The target was a flavin reductase family protein from Sphingomonadales.

Target sequence: MTVAEPEQPGFADAYRIAQRNVASSVHLITTQHRGMPAGMTATAVCSLSFDPHSMLICVNKSASIFDTIERAGSFAINVLSEEDGDIATMFGSTKLTPLRFQSGSWSKLNGNPILQSAVANIACRTISTMDVGTHRVFAANVVAVRTRENCRPLLYKAGEYCSAETLPPLARLMAA

Starting nanobody, numbered sequentially rather than by an antibody scheme: EVQLVESGGGLVQAGGSLRLSCVASGIIVEDDDYAWYRQPPGNERDWVATIEGDDIEYADSVKGRFTVSRDNAKNTLYLQMNSLEPEDTATYYCWDTDAFIWGQGTLVTVSS

The two are predicted to dock like this:
């Protein structure tokens, strides 16, 4: 067991290895400006508060969505389902940018495109931002929510898409 | 099959007027939101106007001269262009913001 510190050789690799152990929900961030949609696959998404209902996302300032999301002042978070793996790959690759909105089933929520196959769609209006390094943090109020029943969220861990599996109930362990 | 077909482009003298049409098939124009874009020769596509429900927005450069409307009986979106200027020369496109579909474009040339 080793501890790596920023000034030591190999720190970047050690940090990357640590990050590969994080299991995350896969999201699609979507927005539009003047009718032109933009989107990106993201894992840096979290609930911020329930009072007000708010979300937080992190966007690389060099990402193609950045100018659109900044000008729009609003976006949607699409919590992807297990069936959305191809779309997640498409919106995560600059090579596939021309194809992004040509597949999938789309509608709108609070004026932003949303993916209908997603587990949930969360419409957001930006209220505050903060720049840290290469990224901008967007804090946003939730203005609408749509949830789909009987579907499982898409996860990402160590470079792979994966499924969530419910652990055995604690009551069963206590009774045994 | 879903398609958008623009028409009504042509050559017009400065100060003149044209009406562009965008006819939809496979979708109902009333149900979707639309934008008009234009691409001047040798340039990127520029936003002209957006219609979302009853809300219409125009680019500053065309405001007061251009008007967007719908004819639901004909399943058609219109762009009425008045007081045309040489700078309005472009290929004009309609864009369905729900279906993510461009039309093929119609060329407008405004001569001085």
């Amino acid at each position: 067991m080793t501890v790596a510190e920023p000034e030591q050789p190999g720190f970047a690799d050690a940090y990357r290895i640590a990050q590969r152990n994080v299991a995350s929900s896969v999201h699609l961030i979507t927005t539009q400006h003047r009718g032109m949609p933009a989107g990106m696959t993201a894992t840096a998404v979290c609930s911020l508060s329930f009072d007000p209902h708010s979300m937080l996302i992190c966007v690389n300032k060099s990402a193609s969505i950045f100018d659109t999301i900044e000008r729009a002042g609003s976006f949607a978070i699409n919590v992807l389902s297990e069936e959305d793996g191809d779309i997640a790959t498409m919106f995560g690759s600059t090579k596939l940018t021309p194809l992004r909105f040509q597949s999938g089933s789309w509608s709108k929520l609070n004026g932003n495109p949303i993916l209908q196959s997603a587990v949930a769609n969360i419409a957001c209006r930006t209220i505050s931002t903060m720049d840290v390094g290469t990224h901008r943090v967007f804090a946003a109020n939730v203005v609408a929510v749509r949830t789909r029943e009987n579907c499982r969220p898409l996860l990402y861990k160590a470079g792979e898409y994966c499924s969530a599996e419910t652990l055995p109930p604690l009551a069963r362990l206590m009774a045994a | 099959e879903v398609q958008l077909v623009e028409s009504g482009g042509g050559l017009v003298q400065a100060g003149g007027s044209l009406r562009l049409s965008c006819v939809a098939s496979g979708i109902i124009v009333e149900d979707d939101d639309y934008a008009w874009y234009r691409q001047p020769p040798g340039n990127e596509r520029d936003w002209v106007a957006t219609i979302e429900g009853d809300d219409i927005e125009y680019a500053d450069s065309v405001k007061g001269r251009f008007t967007v409307s719908r004819d639901n009986a004909k399943n058609t979106l219109y762009l009425q262009m008045n007081s045309l200027e040489p700078e309005d020369t472009a290929t004009y496109y309609c864009w369905d913001t729900d279906a993510f579909i461009w039309g093929q474009g119609t060329l407008v040339t405004v001569s001085s």

All structures and binding outcomes here were computed, with no measurements behind them.

## Design 1: A35S

A35S added a hydroxyl to a binder CDR1 residue that grazed target R34. Per the model, it probably lowered affinity sharply relative to the starting nanobody, which remained the template (the best design so far). The variant could not be placed reliably on the target, suggesting little tolerance for added size or polarity here.

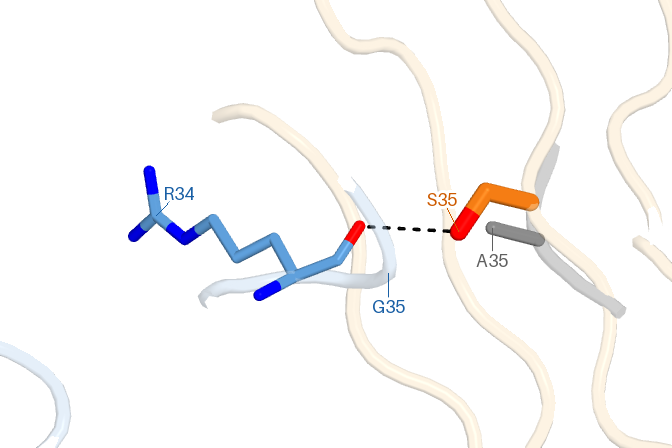
A35S is shown near target R34 and G35, with the old side chain gray, the new one orange and target residues blue. These views use one predicted model apiece and draw its polar contacts as dashes; the text counts only contacts that most of the models share.

## Design 2: D98E

D98E lengthened a binder CDR3 side chain that lay against target K108 and formed a salt bridge with it. Predicted binding was severely impaired, and no dependable complex emerged. Because the charge was preserved, the reach of the carboxylate probably mattered.

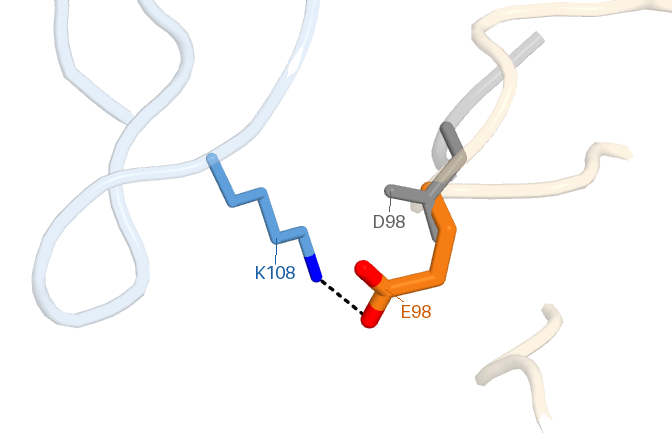
D98E is shown with target K108.

## Design 3: W95Y+F100Y

W95Y+F100Y altered two CDR3 aromatics. Binder W95 hydrogen-bonded to the backbone of target G35 and rested on M36 and P37, while binder F100 sat against target P37, F101, W106 and P113. The predicted binding comparison strongly favored the template, and the variant's position was uncertain. Losing the indole or bringing a hydroxyl into a hydrophobic patch could each have been responsible.

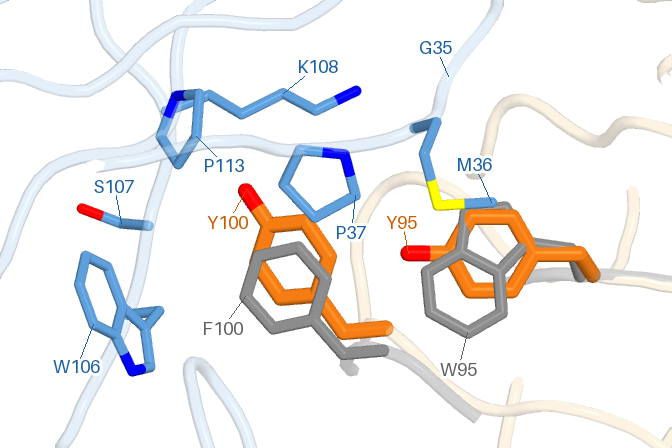
W95Y+F100Y is shown with target residues including G35, M36, P37, W106 and P113.

## Design 4: F100V

F100V replaced the binder ring on that hydrophobic patch with a small branched side chain. This sequence was predicted to bind far more loosely and found no convincing placement. Valine, although nonpolar, was probably too short to cover the patch.

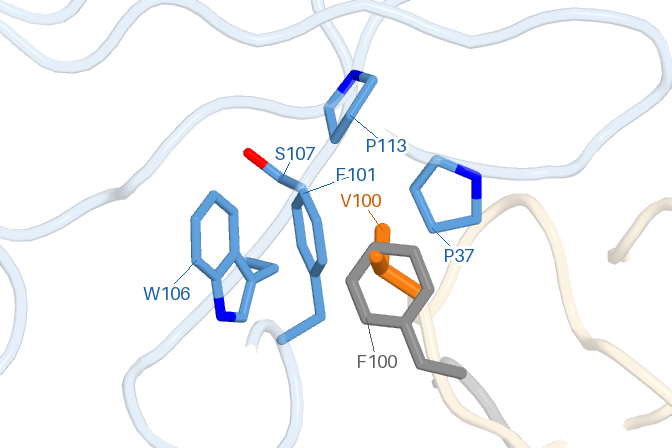
F100V is shown with target P37, F101, W106 and P113.

## Design 5: D98P

D98P removed the binder carboxylate paired with target K108. Predicted affinity trailed the template's by a wide margin, and the binding mode was unresolved. Proline cannot form a salt bridge and may also have distorted CDR3.

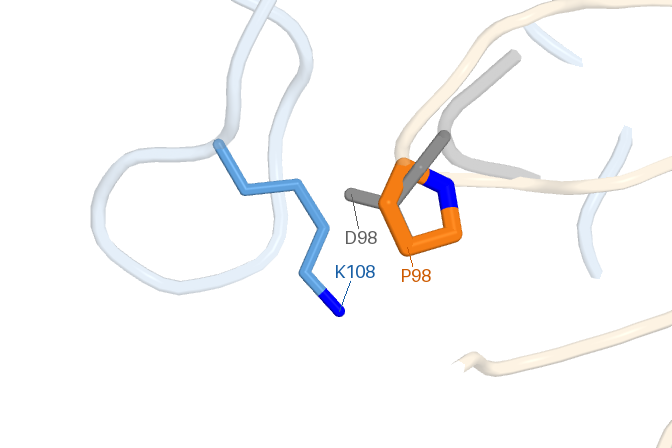
D98P is shown with target K108.

## Design 6: E30S+E52L

E30S+E52L removed two binder acids: E30 in CDR1, which had no stable target contact, and E52 in CDR2, which brushed target Q32. Per the model, the pair probably boosted affinity, and this design became the template. S30 remained uninvolved, L52 grazed target K108, and binder T50 gained a hydrogen bond to the backbone of target R34. That bond or the reduced negative charge may have helped, but neither change was tested alone.

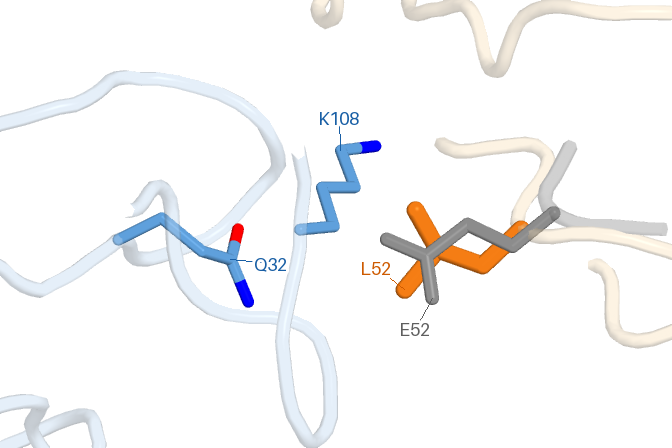
E52L is shown with target Q32 and K108.

## Design 7: I28N

I28N made a binder CDR1 residue polar at a position without lasting target contact. Predicted binding improved, and the change was carried into the template. N28 did not engage the target either, and the hydrogen bond from binder T50 disappeared, so the contacts did not explain the gain.

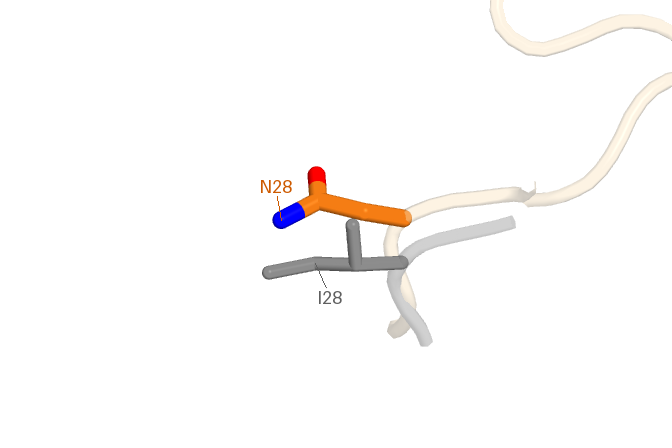
I28N is shown with no target residue close enough to draw.

## Design 8: F100D

F100D put a short acid in place of the binder ring, which in this template contacted target P37, F101 and W106. In predicted binding, the template held a large advantage. The variant had no reliable orientation, probably because a carboxylate is costly to bury against nonpolar rings.

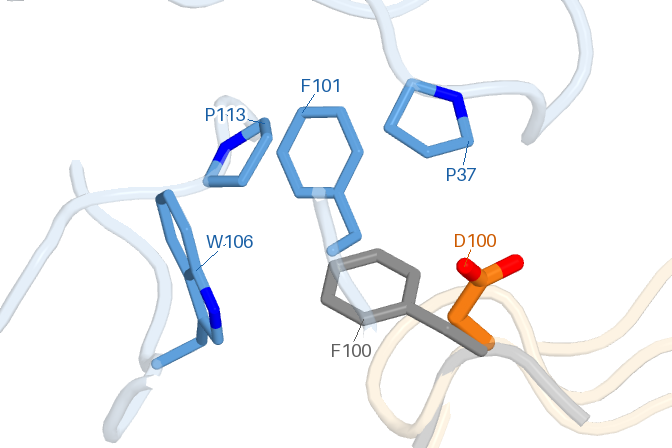
F100D, laid onto the earlier design's pose, is shown with target P37, F101, W106 and P113.

## Design 9: F100E

F100E offered the same target patch a longer acid. The sequence was predicted to bind much more weakly than the template, again without a credible complex. The extra methylene apparently could not compensate for the charge and the missing ring.

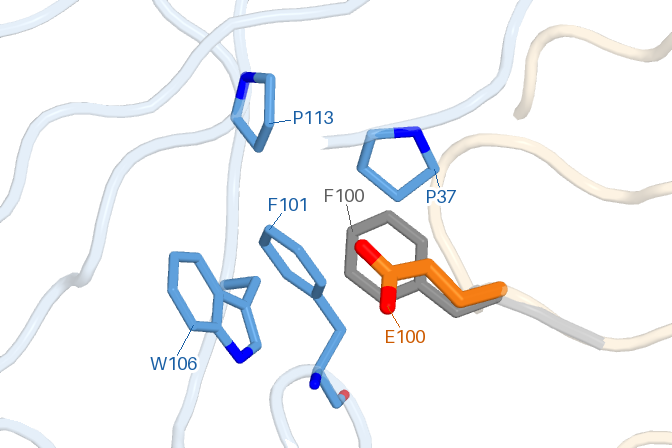
F100E, laid onto the earlier design's pose, is shown with target P37, F101, W106 and P113.

## Design 10: T97D+F100T

T97D+F100T replaced both the binder ring and CDR3 residue T97, which lay against target G35 and hydrogen-bonded to K108. Computed affinity fell far below the template's, and placement was uncertain. Losing the ring may have been sufficient, so the effect of T97D remained unknown.

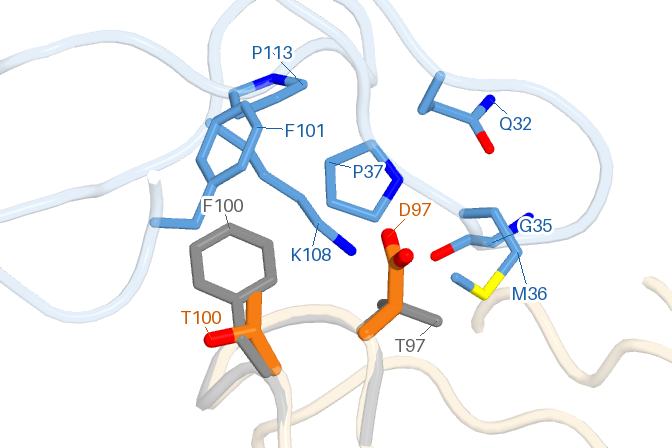
T97D+F100T, laid onto the earlier design's pose, is shown with target residues including G35, P37, F101 and K108.

## Design 11: T97H

T97H enlarged the binder residue touching target G35 and K108. Per the model, it probably reduced affinity greatly. No trustworthy pose was obtained, suggesting that an imidazole could not fit where threonine had or reproduce its hydrogen bond.

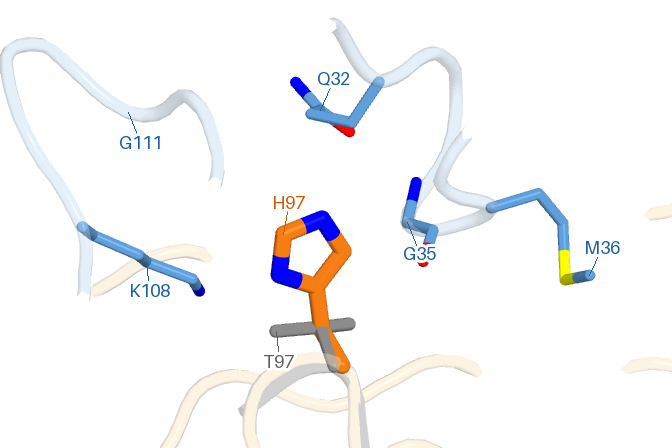
T97H, laid onto the earlier design's pose, is shown with target residues including G35, M36 and K108.

## Design 12: T50S+F100V

T50S+F100V trimmed binder T50, a CDR2 residue in light contact with target R34 and G35, and removed the ring from the hydrophobic patch. Predicted binding was heavily impaired, with no well-defined complex. F100V alone had done as much on an earlier template, so little could be inferred about T50S.

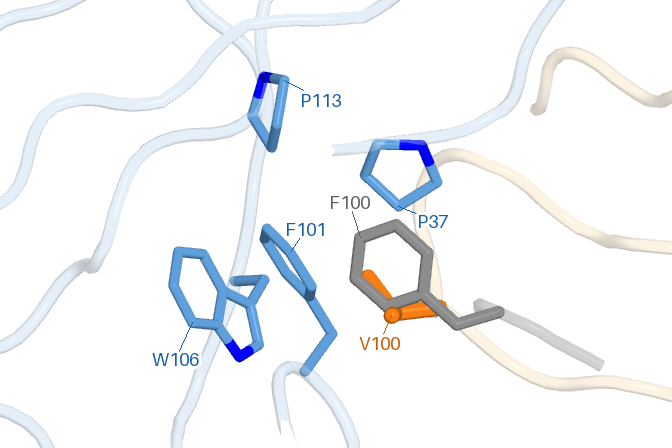
F100V is shown with target P37, F101, W106 and P113.

## Design 13: T50E

T50E introduced a long acid where the binder skimmed target R34 and G35. The binding prediction favored the template by far. E50 lay against R34 without forming a salt bridge, and binder F100 regained contact with target P113. These contacts did not account for the loss, although burying an unpaired charge may have contributed.

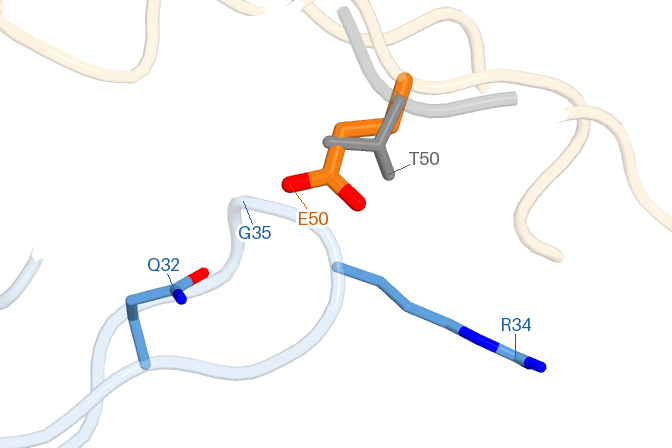
T50E is shown with target Q32, R34 and G35.

## Design 14: A35D

A35D placed an acid at the binder position that just reached target R34. The sequence was expected to bind far more loosely and could not be positioned with confidence. As with serine, a larger, polar group seemed poorly accommodated, despite the nearby arginine.

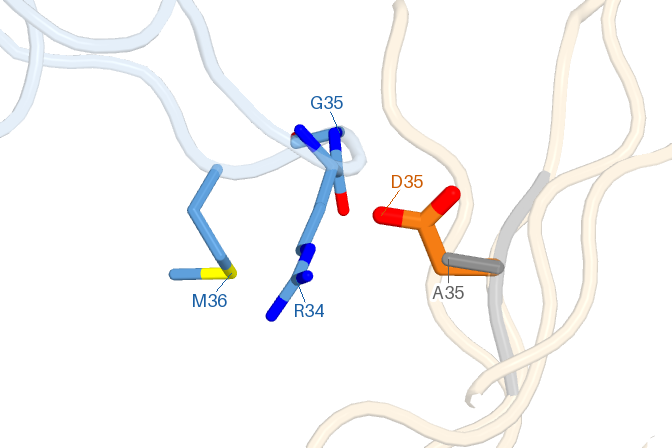
A35D, laid onto the earlier design's pose, is shown with target R34, G35 and M36.

## Design 15: F100R

F100R substituted a long cation for the binder ring on target P37, F101 and W106. Its predicted affinity fell well short of the template's, a large loss. R100 still contacted F101 and W106 but no longer P37. Arginine can stack on aromatics, yet it apparently matched this patch poorly compared with phenylalanine.

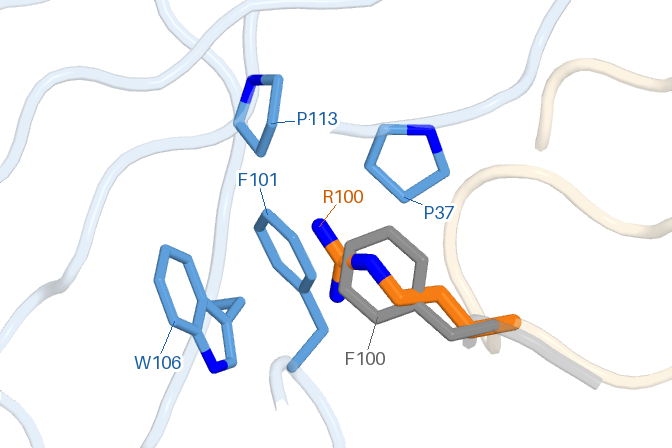
F100R is shown with target P37, F101, W106 and P113.

## Design 16: D98Y

D98Y exchanged the binder's salt-bridge partner for target K108 for an aromatic residue. Per the model, it probably lowered affinity. Y98 still lay against K108, but the salt bridge was gone, suggesting that surface contact only partly replaced a well-placed charge.

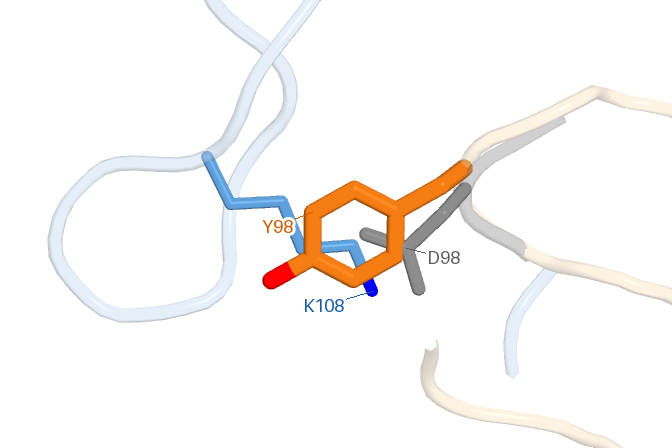
D98Y is shown with target K108.

## Design 17: T50Q

T50Q put a long, neutral amide at the binder position bordering target R34 and G35. Predicted binding was impaired, though less than with glutamate. Q50 kept the same marginal contacts, and binder F100 again reached target P113. The contacts offered no clear cause, but both variants were consistent with a preference for a compact residue.

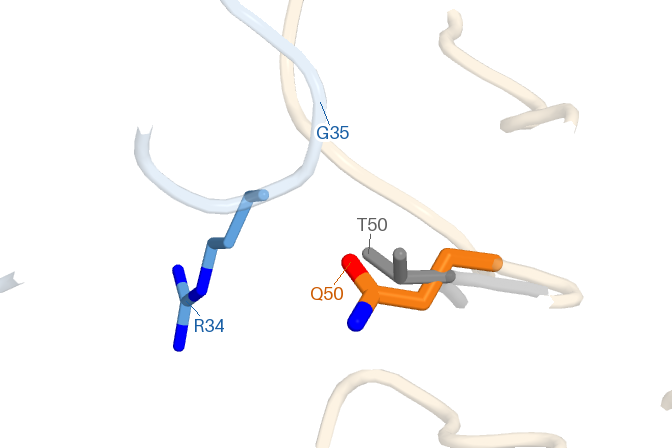
T50Q is shown with target R34 and G35.

## Design 18: D32H

D32H replaced a binder CDR1 acid that made no persistent target contact. In predicted binding, the advantage went to the variant, which became the template. H32 also stayed clear of the target, so any effect was presumably indirect, perhaps through loop shape or overall charge.

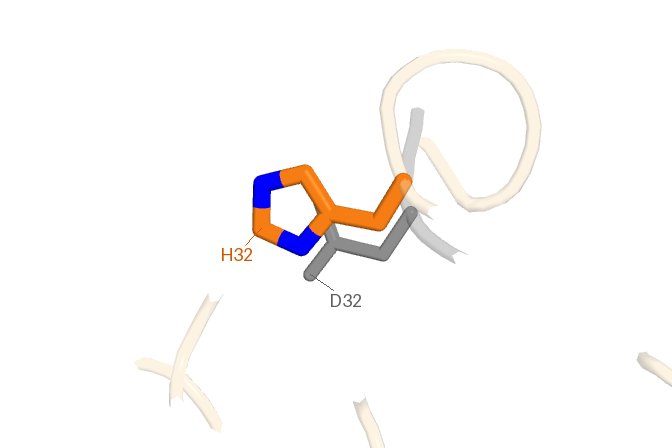
D32H is shown with no target residue close enough to draw.

## What the predictions favored

The best design carried I28N+E30S+D32H+E52L. It had a confidently modelled interface and was predicted to bind far better than the starting nanobody.

Final sequence: EVQLVESGGGLVQAGGSLRLSCVASGINVSDHDYAWYRQPPGNERDWVATILGDDIEYADSVKGRFTVSRDNAKNTLYLQMNSLEPEDTATYYCWDTDAFIWGQGTLVTVSS

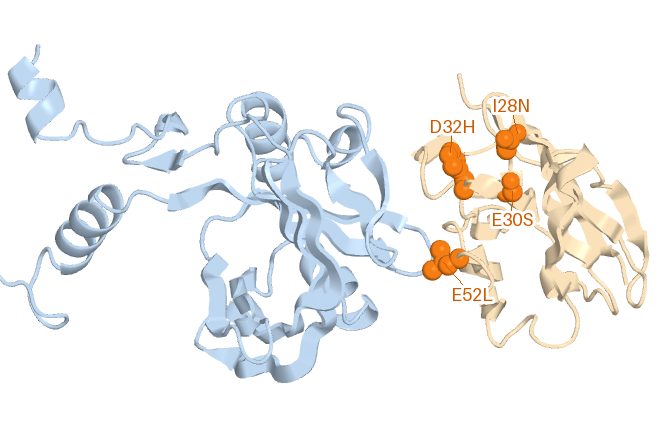
The final complex is shown with the target pale blue, the binder pale orange and side chains that differ from the start as orange spheres.

The gains came from changes at or beyond the edge of the interface, which removed three acids and an isoleucine and left the core residues intact. In that core, binder W95 and Y37 hydrogen-bonded to the backbone of target G35 and R34, respectively. Binder W47 lay against target R34, binder W95, Y37 and W102 covered target M36, and W95 also met G35 and P37. Of these aromatics, only W95 was varied, and never alone.

The predictions favored phenylalanine at binder position 100 for the target's P37, F101 and W106 patch. Around target K108, they favored aspartate at binder position 98 and a small hydrogen-bonding threonine at 97, alongside an untested salt bridge from binder D33. Near target R34 and G35, they favored compact binder residues, alanine at 35 and threonine at 50. They disfavored small or charged side chains at 100, a longer acid or an uncharged residue at 98, added bulk at 97, and larger polar groups at 35 and 50, even acids that might seem to complement target R34.